Recognition of an Aeromonas bacteriocin immunity protein by a nanobody

The surface covered by this binder was a mostly helical patch, with adjoining loops, on a bacteriocin immunity protein from Aeromonas. Acidic side chains were plentiful there, interspersed with hydrophobic residues, an arginine and a histidine. The binder was a nanobody of 122 residues, with three variable loops, CDR1 to CDR3, on a supporting framework.

Target sequence: MDKNKLRGDAKRLIENHLLGIDPDAESFIDILSDDQRSIPIRAIFKHIDTFSKKPFSSDERALVDELMYLYG

Starting nanobody: QVQLQESGGGLVQAGGSLRLSCAASGNTSSIGDMGWYRQAPGKEREFVASIISRYYTDYADSVKGRFTISRDNAKNTVYLQMNSLKPEDTAVYYCAVRLRRYSRSEPIREYWGQGTQVTVSS

Modelled complex:
């Protein structure tokens, strides 16, 4: 199902931008692993804006646009 | 160690409103996410709403637009405002927290309240 792929995509964004920097990074990963929960994409992107020190790559930009369209 | 105290349940007519409260005590600085689940007789427990990282909200589709979760930071208390209640909202409502983990090798730690009954009559 595309939902499982999108959860994996969101986890990769957290791993690339927030692990080791944002104290809430693991909580987002735990939420994304719970299939009863929605994908909290606005919260994740706010934390990336707050904590990440690097821009999105071109591959990540396409993913960000898709996640924001579907869940933003 | 986090203790949760729910209040605010009761009996209400369809179309009515209730406000649930959940006060957290103990080691509240480690809470990663706090919210509400519900369980009707003979059904599985289901997610209702949560506050993620103290200020982002998440809702089950069945309650969007009718329920609002909010937090009083000074009291470590989370509220669930339930409007336009329907008989299908009848359930025991549980407050739950998950603590932050800083490593995936740590177990997930959850704490649950005792539950509060909400009954919506037609």
């Amino acid at each position: 199902m595309d939902k499982n792929k999108l959860r994996g995509d969101a986890k990769r964004l957290i791993e690339n931008h927030l692990l080791g920097i944002d104290p809430d990074a693991e909580s987002f990963i735990d939420i994304l692993s719970d299939d009863q929960r929605s994908i909290p994409i606005r919260a994740i992107f706010k934390h990336i804006d707050t904590f990440s020190k690097k821009p999105f790559s071109s591959d990540e930009r396409a993913l960000v646009d898709e996640l924001m369209y579907l869940y933003g | 160690q986090v203790q949760l105290q729910e209040s605010g349940g009761g009996l209400v007519q369809a179309g009515g409103s209730l406000r649930l409260s959940c006060a957290a005590s103990g080691n509240t600085s480690s809470i990663g996410d706090m919210g509400w689940y519900r369980q009707a007789p003979g059904k599985e427990r289901e997610f209702v709403a949560s506050i993620i990282s103290r200020y982002y909200t998440d809702y089950a589709d069945s309650v969007k637009g009718r329920f609002t979760i909010s937090r009083d930071n000074a009291k470590n208390t989370v509220y669930l405002q339930m409007n336009s209640l329907k008989p299908e909202d009848t359930a025991v409502y549980y407050c739950a927290v998950r603590l932050r983990r800083y490593s995936r090798s740590e177990p997930i730690r959850e704490y649950w309240g005792q539950g509060t009954q909400v009954t919506v009559s037609s």

Binding was never measured; all structures and outcomes came from a structure prediction model. A script chose the edits and applied each set to the running best, initially the starting design. Residues were numbered sequentially along each chain, not by an antibody scheme.

1. Variant p.Ile52Lys + p.Arg104Lys put a charge into CDR2 and exchanged one basic residue for another in CDR3. Neither old residue had assignable contacts, because the starting design could not be placed reliably on the target. The pair shifted predicted binding unfavorably and was discarded. The variant's placement was also uncertain, leaving no contacts to explain the decline.

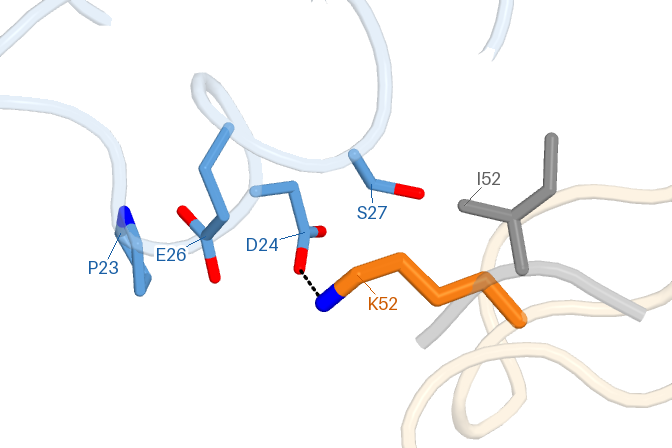
Edit p.Ile52Lys near target Pro23, Asp24, Glu26 and Ser27, with the old binder overlaid on the new pose, the old side chain gray, the new one orange and target residues blue. The close-ups each come from a single predicted structure, whose polar contacts are dashed; the text goes by what most predictions agree on, which may be fewer bonds.

2. Variant p.Ile52Asn + p.Arg104Leu gave the same two positions a small amide and a hydrophobic side chain. With these edits, the modelled hold on the target loosened, and the starting design stayed. Again, no dependable pose emerged to show why.

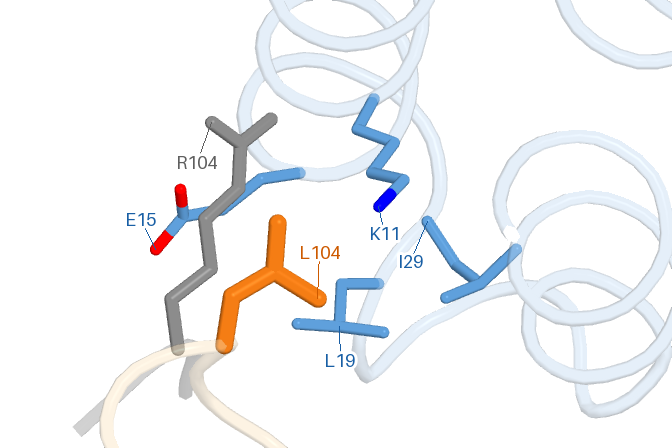
Edit p.Arg104Leu near target Lys11, Glu15, Leu19 and Ile29, with the old binder overlaid on the new pose.

3. Variant p.Ile52Trp + p.Ser103Thr brought a large aromatic ring to CDR2 and an extra methyl group to CDR3, replacing residues with no established partners. It was predicted to be roughly affinity-preserving and was not kept. The added bulk left the binder's position unresolved.

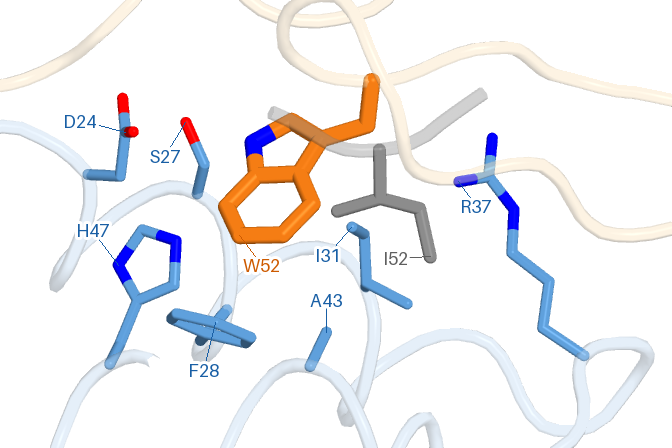
Edit p.Ile52Trp among target Asp24, Ser27, Phe28, Ile31 and His47.

4. Variant p.Asp33Ile + p.Arg100Tyr + p.Arg104Met removed one charge from CDR1 and two from CDR3, all with unknown contacts. In this binder, the edits reduced predicted binding and were dropped. Without a trustworthy pose or separate tests, the loss could not be traced to any one of them.

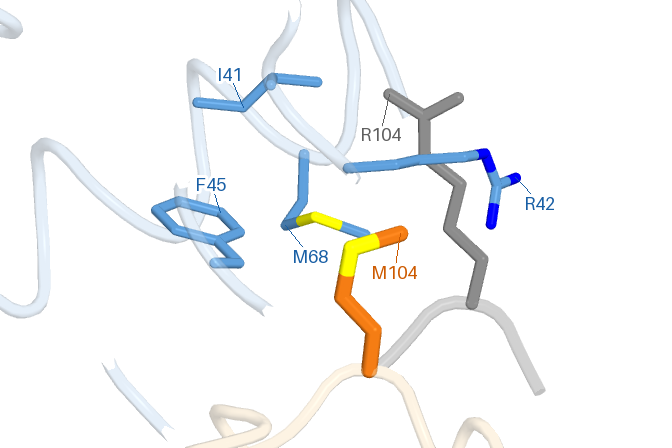
Edit p.Arg104Met near target Ile41, Arg42, Phe45 and Met68, with the old binder overlaid on the new pose.

5. Variant p.Ile52Leu exchanged the CDR2 isoleucine, still without defined contacts, for its isomer. It was predicted to gain affinity and became the running best. The binder now took a definite pose, with its Leu52 resting against target Asp24, Ser27 and Phe28. Leucine branches one carbon farther from the backbone than isoleucine, so shape probably mattered more than hydrophobicity alone. Lysine, asparagine and tryptophan had brought no such gain, although each had come with a second edit.

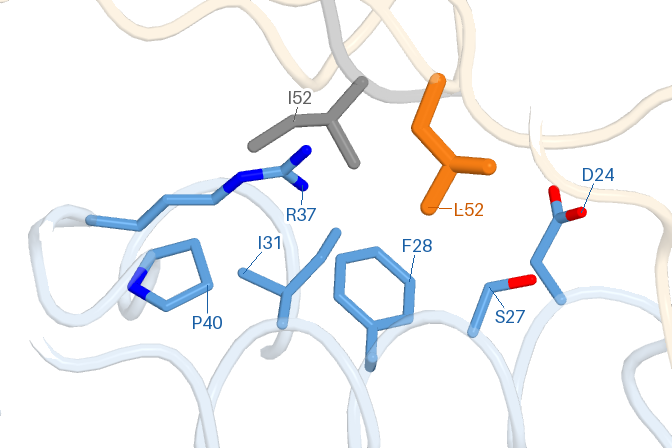
Edit p.Ile52Leu among target Asp24, Ser27, Phe28 and Ile31.

6. Variant p.Ser53Gly + p.Ile108Leu altered a CDR2 serine hydrogen-bonded to target His47 and a CDR3 isoleucine lying against target Asp30. The pair was expected to raise affinity and was carried forward. Binder Gly53 made no lasting contact and Leu108 only grazed target Asp30, but binder Arg98 gained a salt bridge to target Asp34. Since both edited sites lost contact, the benefit may have been indirect, perhaps a resettling of the loops, and neither edit could be credited alone.

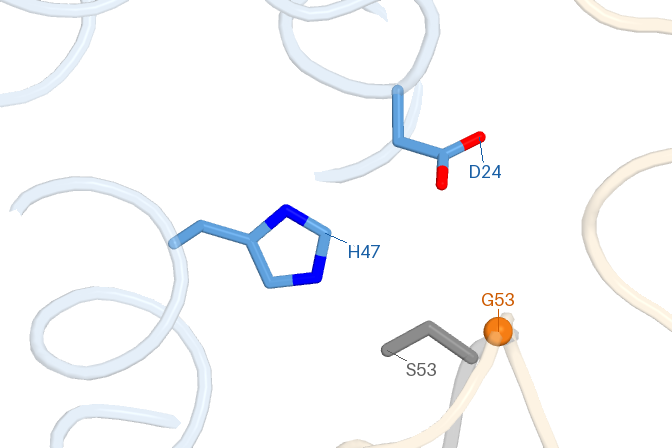
Edit p.Ser53Gly beside target Asp24 and His47.

7. Variant p.Tyr55Met + p.Arg98Tyr + p.Arg100Phe changed CDR2 and CDR3. Binder Tyr55 had lain against target Ala43, Lys46 and His47. Binder Arg98 had paired with target Asp34, close to the like charge of target Arg37, while binder Arg100 had touched target Pro23 and paired with Asp24. Placed in the running best, the edits shifted computed binding very unfavorably and were rejected. No reliable pose survived. Uncharged rings cannot replace two salt bridges, a plausible cause, though the methionine may have contributed.

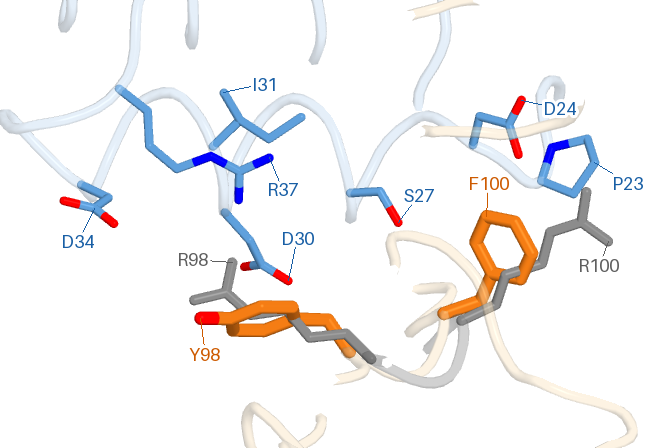
Edits p.Arg100Phe + p.Arg98Tyr near target Pro23, Asp24, Asp34 and Arg37.

8. Variant p.Ser50Asp + p.Leu52Ile + p.Tyr56Trp lay wholly in CDR2. The serine had hydrogen-bonded to target Arg37, the leucine had met target Asp24, Ser27 and Phe28, and the tyrosine had covered target Phe28, Ile31, Pro40 and Ala43. With these edits, the predicted hold loosened greatly, and none was retained. The pose became uncertain. Undoing the helpful leucine of variant 5 was a likely contributor, but the effects of the other two edits could not be separated.

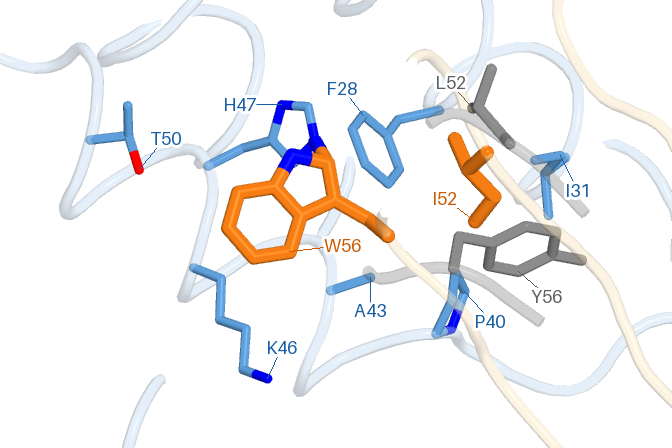
Edits p.Tyr56Trp + p.Leu52Ile near target Phe28, Ile31, Pro40, Ala43 and His47.

9. Variant p.Asp58Leu replaced a CDR2 aspartate that had hydrogen-bonded to both the backbone and the side chain of target Ser38. It was predicted to be strongly affinity-lowering and was set aside. The binder no longer docked in a dependable way. A leucine side chain cannot accept hydrogen bonds, which suggested that this particular arrangement of the interface relied on those of the aspartate.

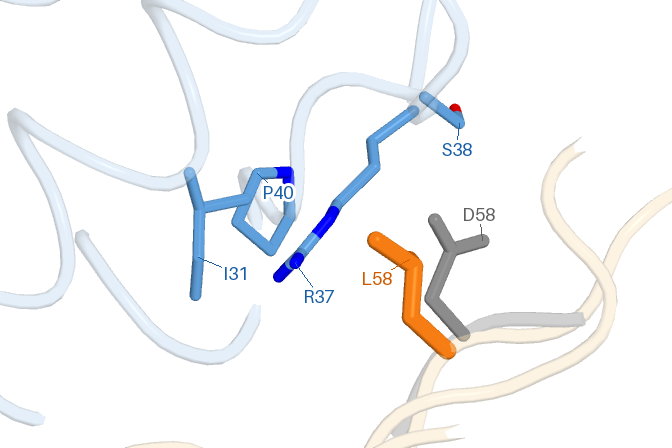
Edit p.Asp58Leu near target Ile31, Arg37, Ser38 and Pro40.

10. Variant p.Ser50Thr + p.Tyr55Phe added a methyl group to the serine bonded to target Arg37 and took the hydroxyl from the tyrosine lying on target Ala43, Lys46 and His47. In this binder, the pair sharply reduced modelled binding, and the running best stood. No clear pose remained. Crowding at binder position 50 or a role for the tyrosine hydroxyl was conceivable, but the known contacts did not explain so large a loss.

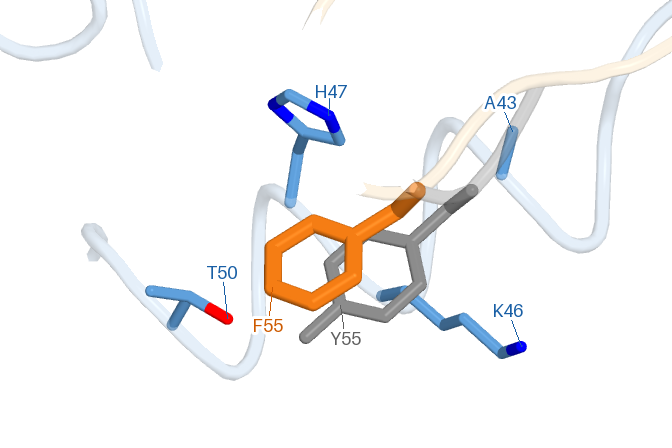
Edit p.Tyr55Phe beside target Ala43, Lys46, His47 and Thr50.

11. Variant p.Asp33Glu + p.Tyr56Thr + p.Asp58Leu lengthened a CDR1 acid that had formed a salt bridge with target Arg37. It also replaced the tyrosine covering target Phe28, Ile31, Pro40 and Ala43, and the aspartate bonded to target Ser38. The variant was predicted to gain a great deal of affinity and became the running best. Binder Glu33 kept the salt bridge and reached target Ile31, Thr56 hydrogen-bonded to target His47, and Leu58 settled on target Pro40. Binder Tyr37, Arg98 and Leu108 gained packing against target Arg37, Asp34 and Asp30, respectively. Meanwhile, binder Phe47 released target Gln36, and binder Ser50 lost its hydrogen bond. The leucine that had failed alone was thus accommodated, perhaps because the smaller residue at binder position 56 opened access to target Pro40. The gain belonged to the combination.

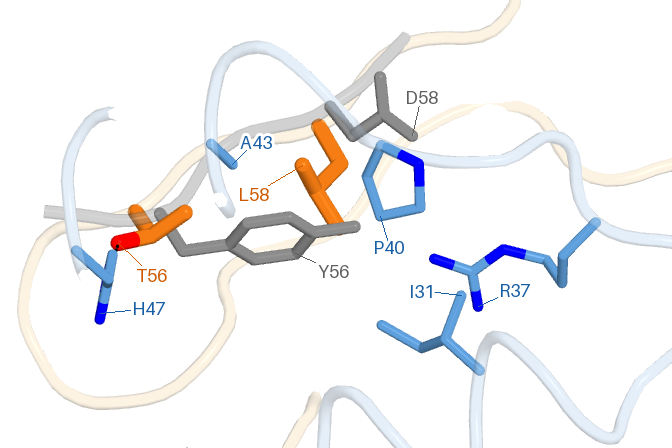
Edits p.Tyr56Thr + p.Asp58Leu near target Ile31, Arg37, Pro40 and His47, with the old binder overlaid on the new pose.

12. Variant p.Glu33Asp + p.Arg54Pro + p.Leu108Pro shortened the acid touching target Ile31 and Arg37. Prolines replaced a CDR2 arginine with no stable partner and the leucine resting on target Asp30. The edits were expected to lower affinity substantially and were not adopted. Binder Asp33 kept the salt bridge but lost target Ile31, and neither proline held a contact. Binder Tyr37 let go of target Arg37, binder Thr56 traded its bond to target His47 for packing on Ala43, and binder Phe47 returned to target Gln36. Shorter reach, proline's backbone constraints or both may have shifted the whole interface.

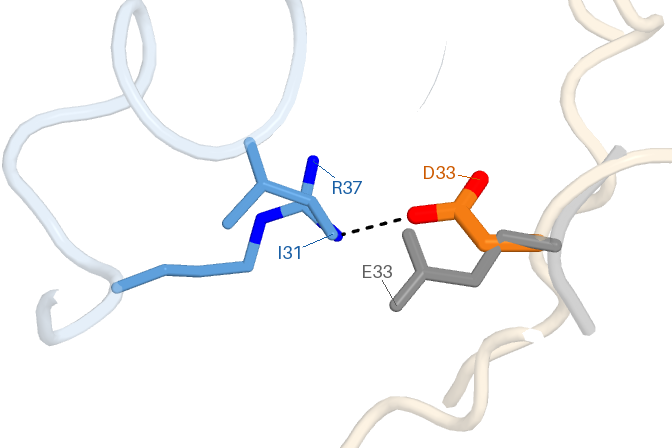
Edit p.Glu33Asp beside target Ile31 and Arg37.

13. Variant p.Ser50Arg + p.Arg104Pro + p.Leu108Val enlarged a serine that only brushed target Arg37 and shortened the leucine on target Asp30. It also removed an arginine that bridged target Glu15 and Glu26 while lying on Ile29. Placed in the running best, the edits shifted predicted binding far in the unfavorable direction and were discarded. The pose was no longer credible. The loss of two salt bridges and a new positive charge near target Arg37 were both plausible causes.

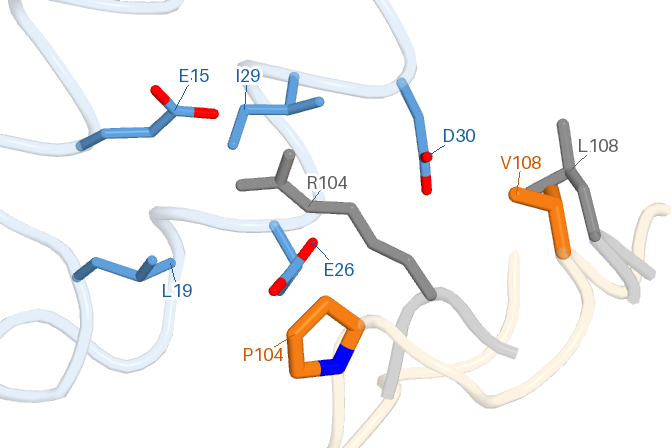
Edits p.Arg104Pro + p.Leu108Val near target Glu15, Glu26, Ile29 and Asp30, with the variant overlaid on the earlier design's pose.

14. Variant p.Thr56Leu exchanged the threonine hydrogen-bonded to target His47 for a larger, nonpolar residue. With this edit, the computed hold loosened markedly, so threonine stayed. Binder Leu56 packed against target Phe28 and Ala43, while binder Leu58 moved from target Pro40 to Ile31. Binder Tyr37 and Arg98 lost their packing on target Arg37 and Asp34, and binder Phe47 again engaged target Gln36. This single edit suggested that, alongside binder Leu58, a compact hydrogen-bonding residue was worth more than added hydrophobic contact.

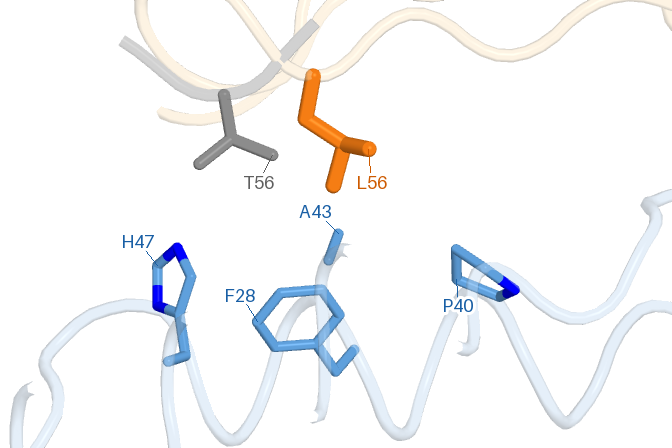
Edit p.Thr56Leu among target Phe28, Pro40, Ala43 and His47.

15. Variant p.Thr56Asn + p.Arg101Gly + p.Arg104Leu replaced the same partner of target His47 and two CDR3 arginines. One had paired with target Asp30, and the other had engaged target Glu15, Glu26 and Ile29. The variant was predicted to be severely affinity-lowering and was dropped. Its placement could not be resolved. Asparagine can still form hydrogen bonds, so the lost salt bridges seemed the likelier cause, although its own fit was never tested separately.

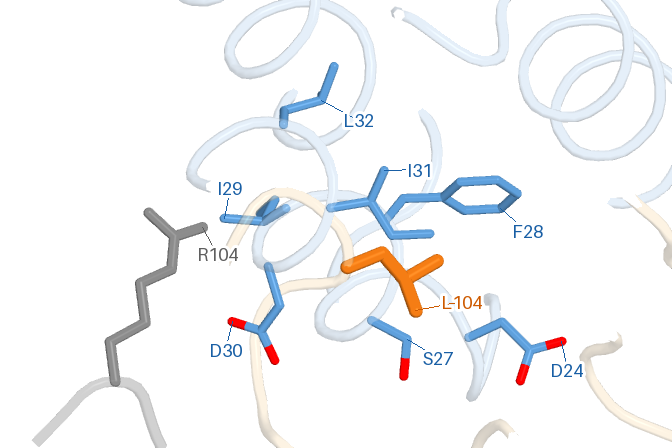
Edit p.Arg104Leu near target Ser27, Phe28, Ile29 and Asp30, with the variant overlaid on the earlier design's pose.

16. Variant p.Glu33Tyr put an aromatic ring in place of the glutamate that touched target Ile31 and paired with Arg37. In this binder, the edit greatly reduced predicted binding and was rejected. No convincing pose remained. The position probably needed its negative charge opposite the target arginine, and the ring may also have been too bulky.

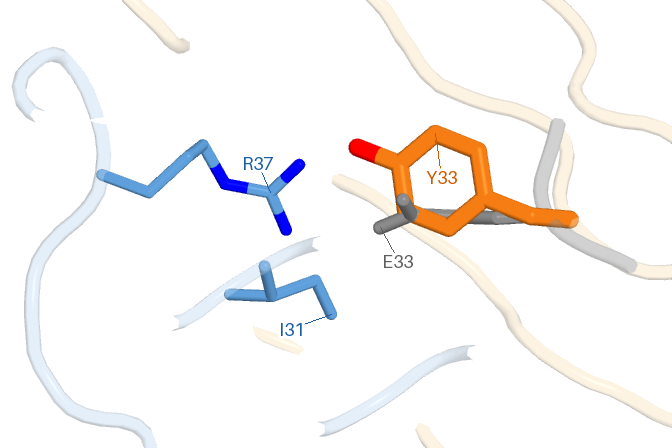
Edit p.Glu33Tyr beside target Ile31 and Arg37, with the variant overlaid on the earlier design's pose.

The best design overall was variant 11, carrying p.Asp33Glu + p.Ile52Leu + p.Ser53Gly + p.Tyr56Thr + p.Asp58Leu + p.Ile108Leu. Its predicted binding was far better than that of the starting design, and its interface was modelled with confidence.

Final nanobody: QVQLQESGGGLVQAGGSLRLSCAASGNTSSIGEMGWYRQAPGKEREFVASILGRYTTLYADSVKGRFTISRDNAKNTVYLQMNSLKPEDTAVYYCAVRLRRYSRSEPLREYWGQGTQVTVSS

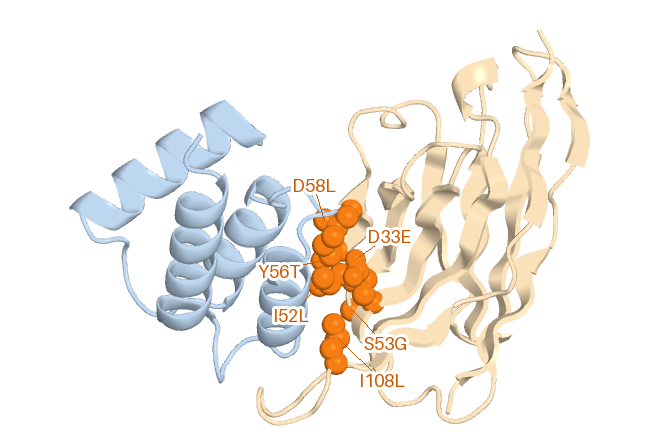
The whole final complex, with the target pale blue, the binder pale orange and side chains that differ from the start as orange spheres.

Against this target, the predictions favored a basic CDR3 spread over the acidic surface. Binder Arg98 paired with target Asp34, Arg100 with target Asp24, Arg101 with target Asp30, and Arg104 with target Glu15 and Glu26, though these arginines were only ever edited alongside other changes. Binder Leu108 added packing on target Asp30. Target Arg37 was best met by an acid at binder position 33, preferably a glutamate long enough to touch target Ile31, with the binder's framework Tyr37 and Phe47 packed around the arginine.

In CDR2, the predictions favored leucine at position 52 against target Phe28 and its neighbors, a compact threonine at 56 bonded to target His47, and leucine at 58 on target Pro40, the last only together with the edits at 33 and 56. They disfavored tyrosine at 33 and leucine at 56, along with combinations that stripped CDR3 of arginines, put prolines into the loops, enlarged binder Ser50 or replaced binder Tyr55.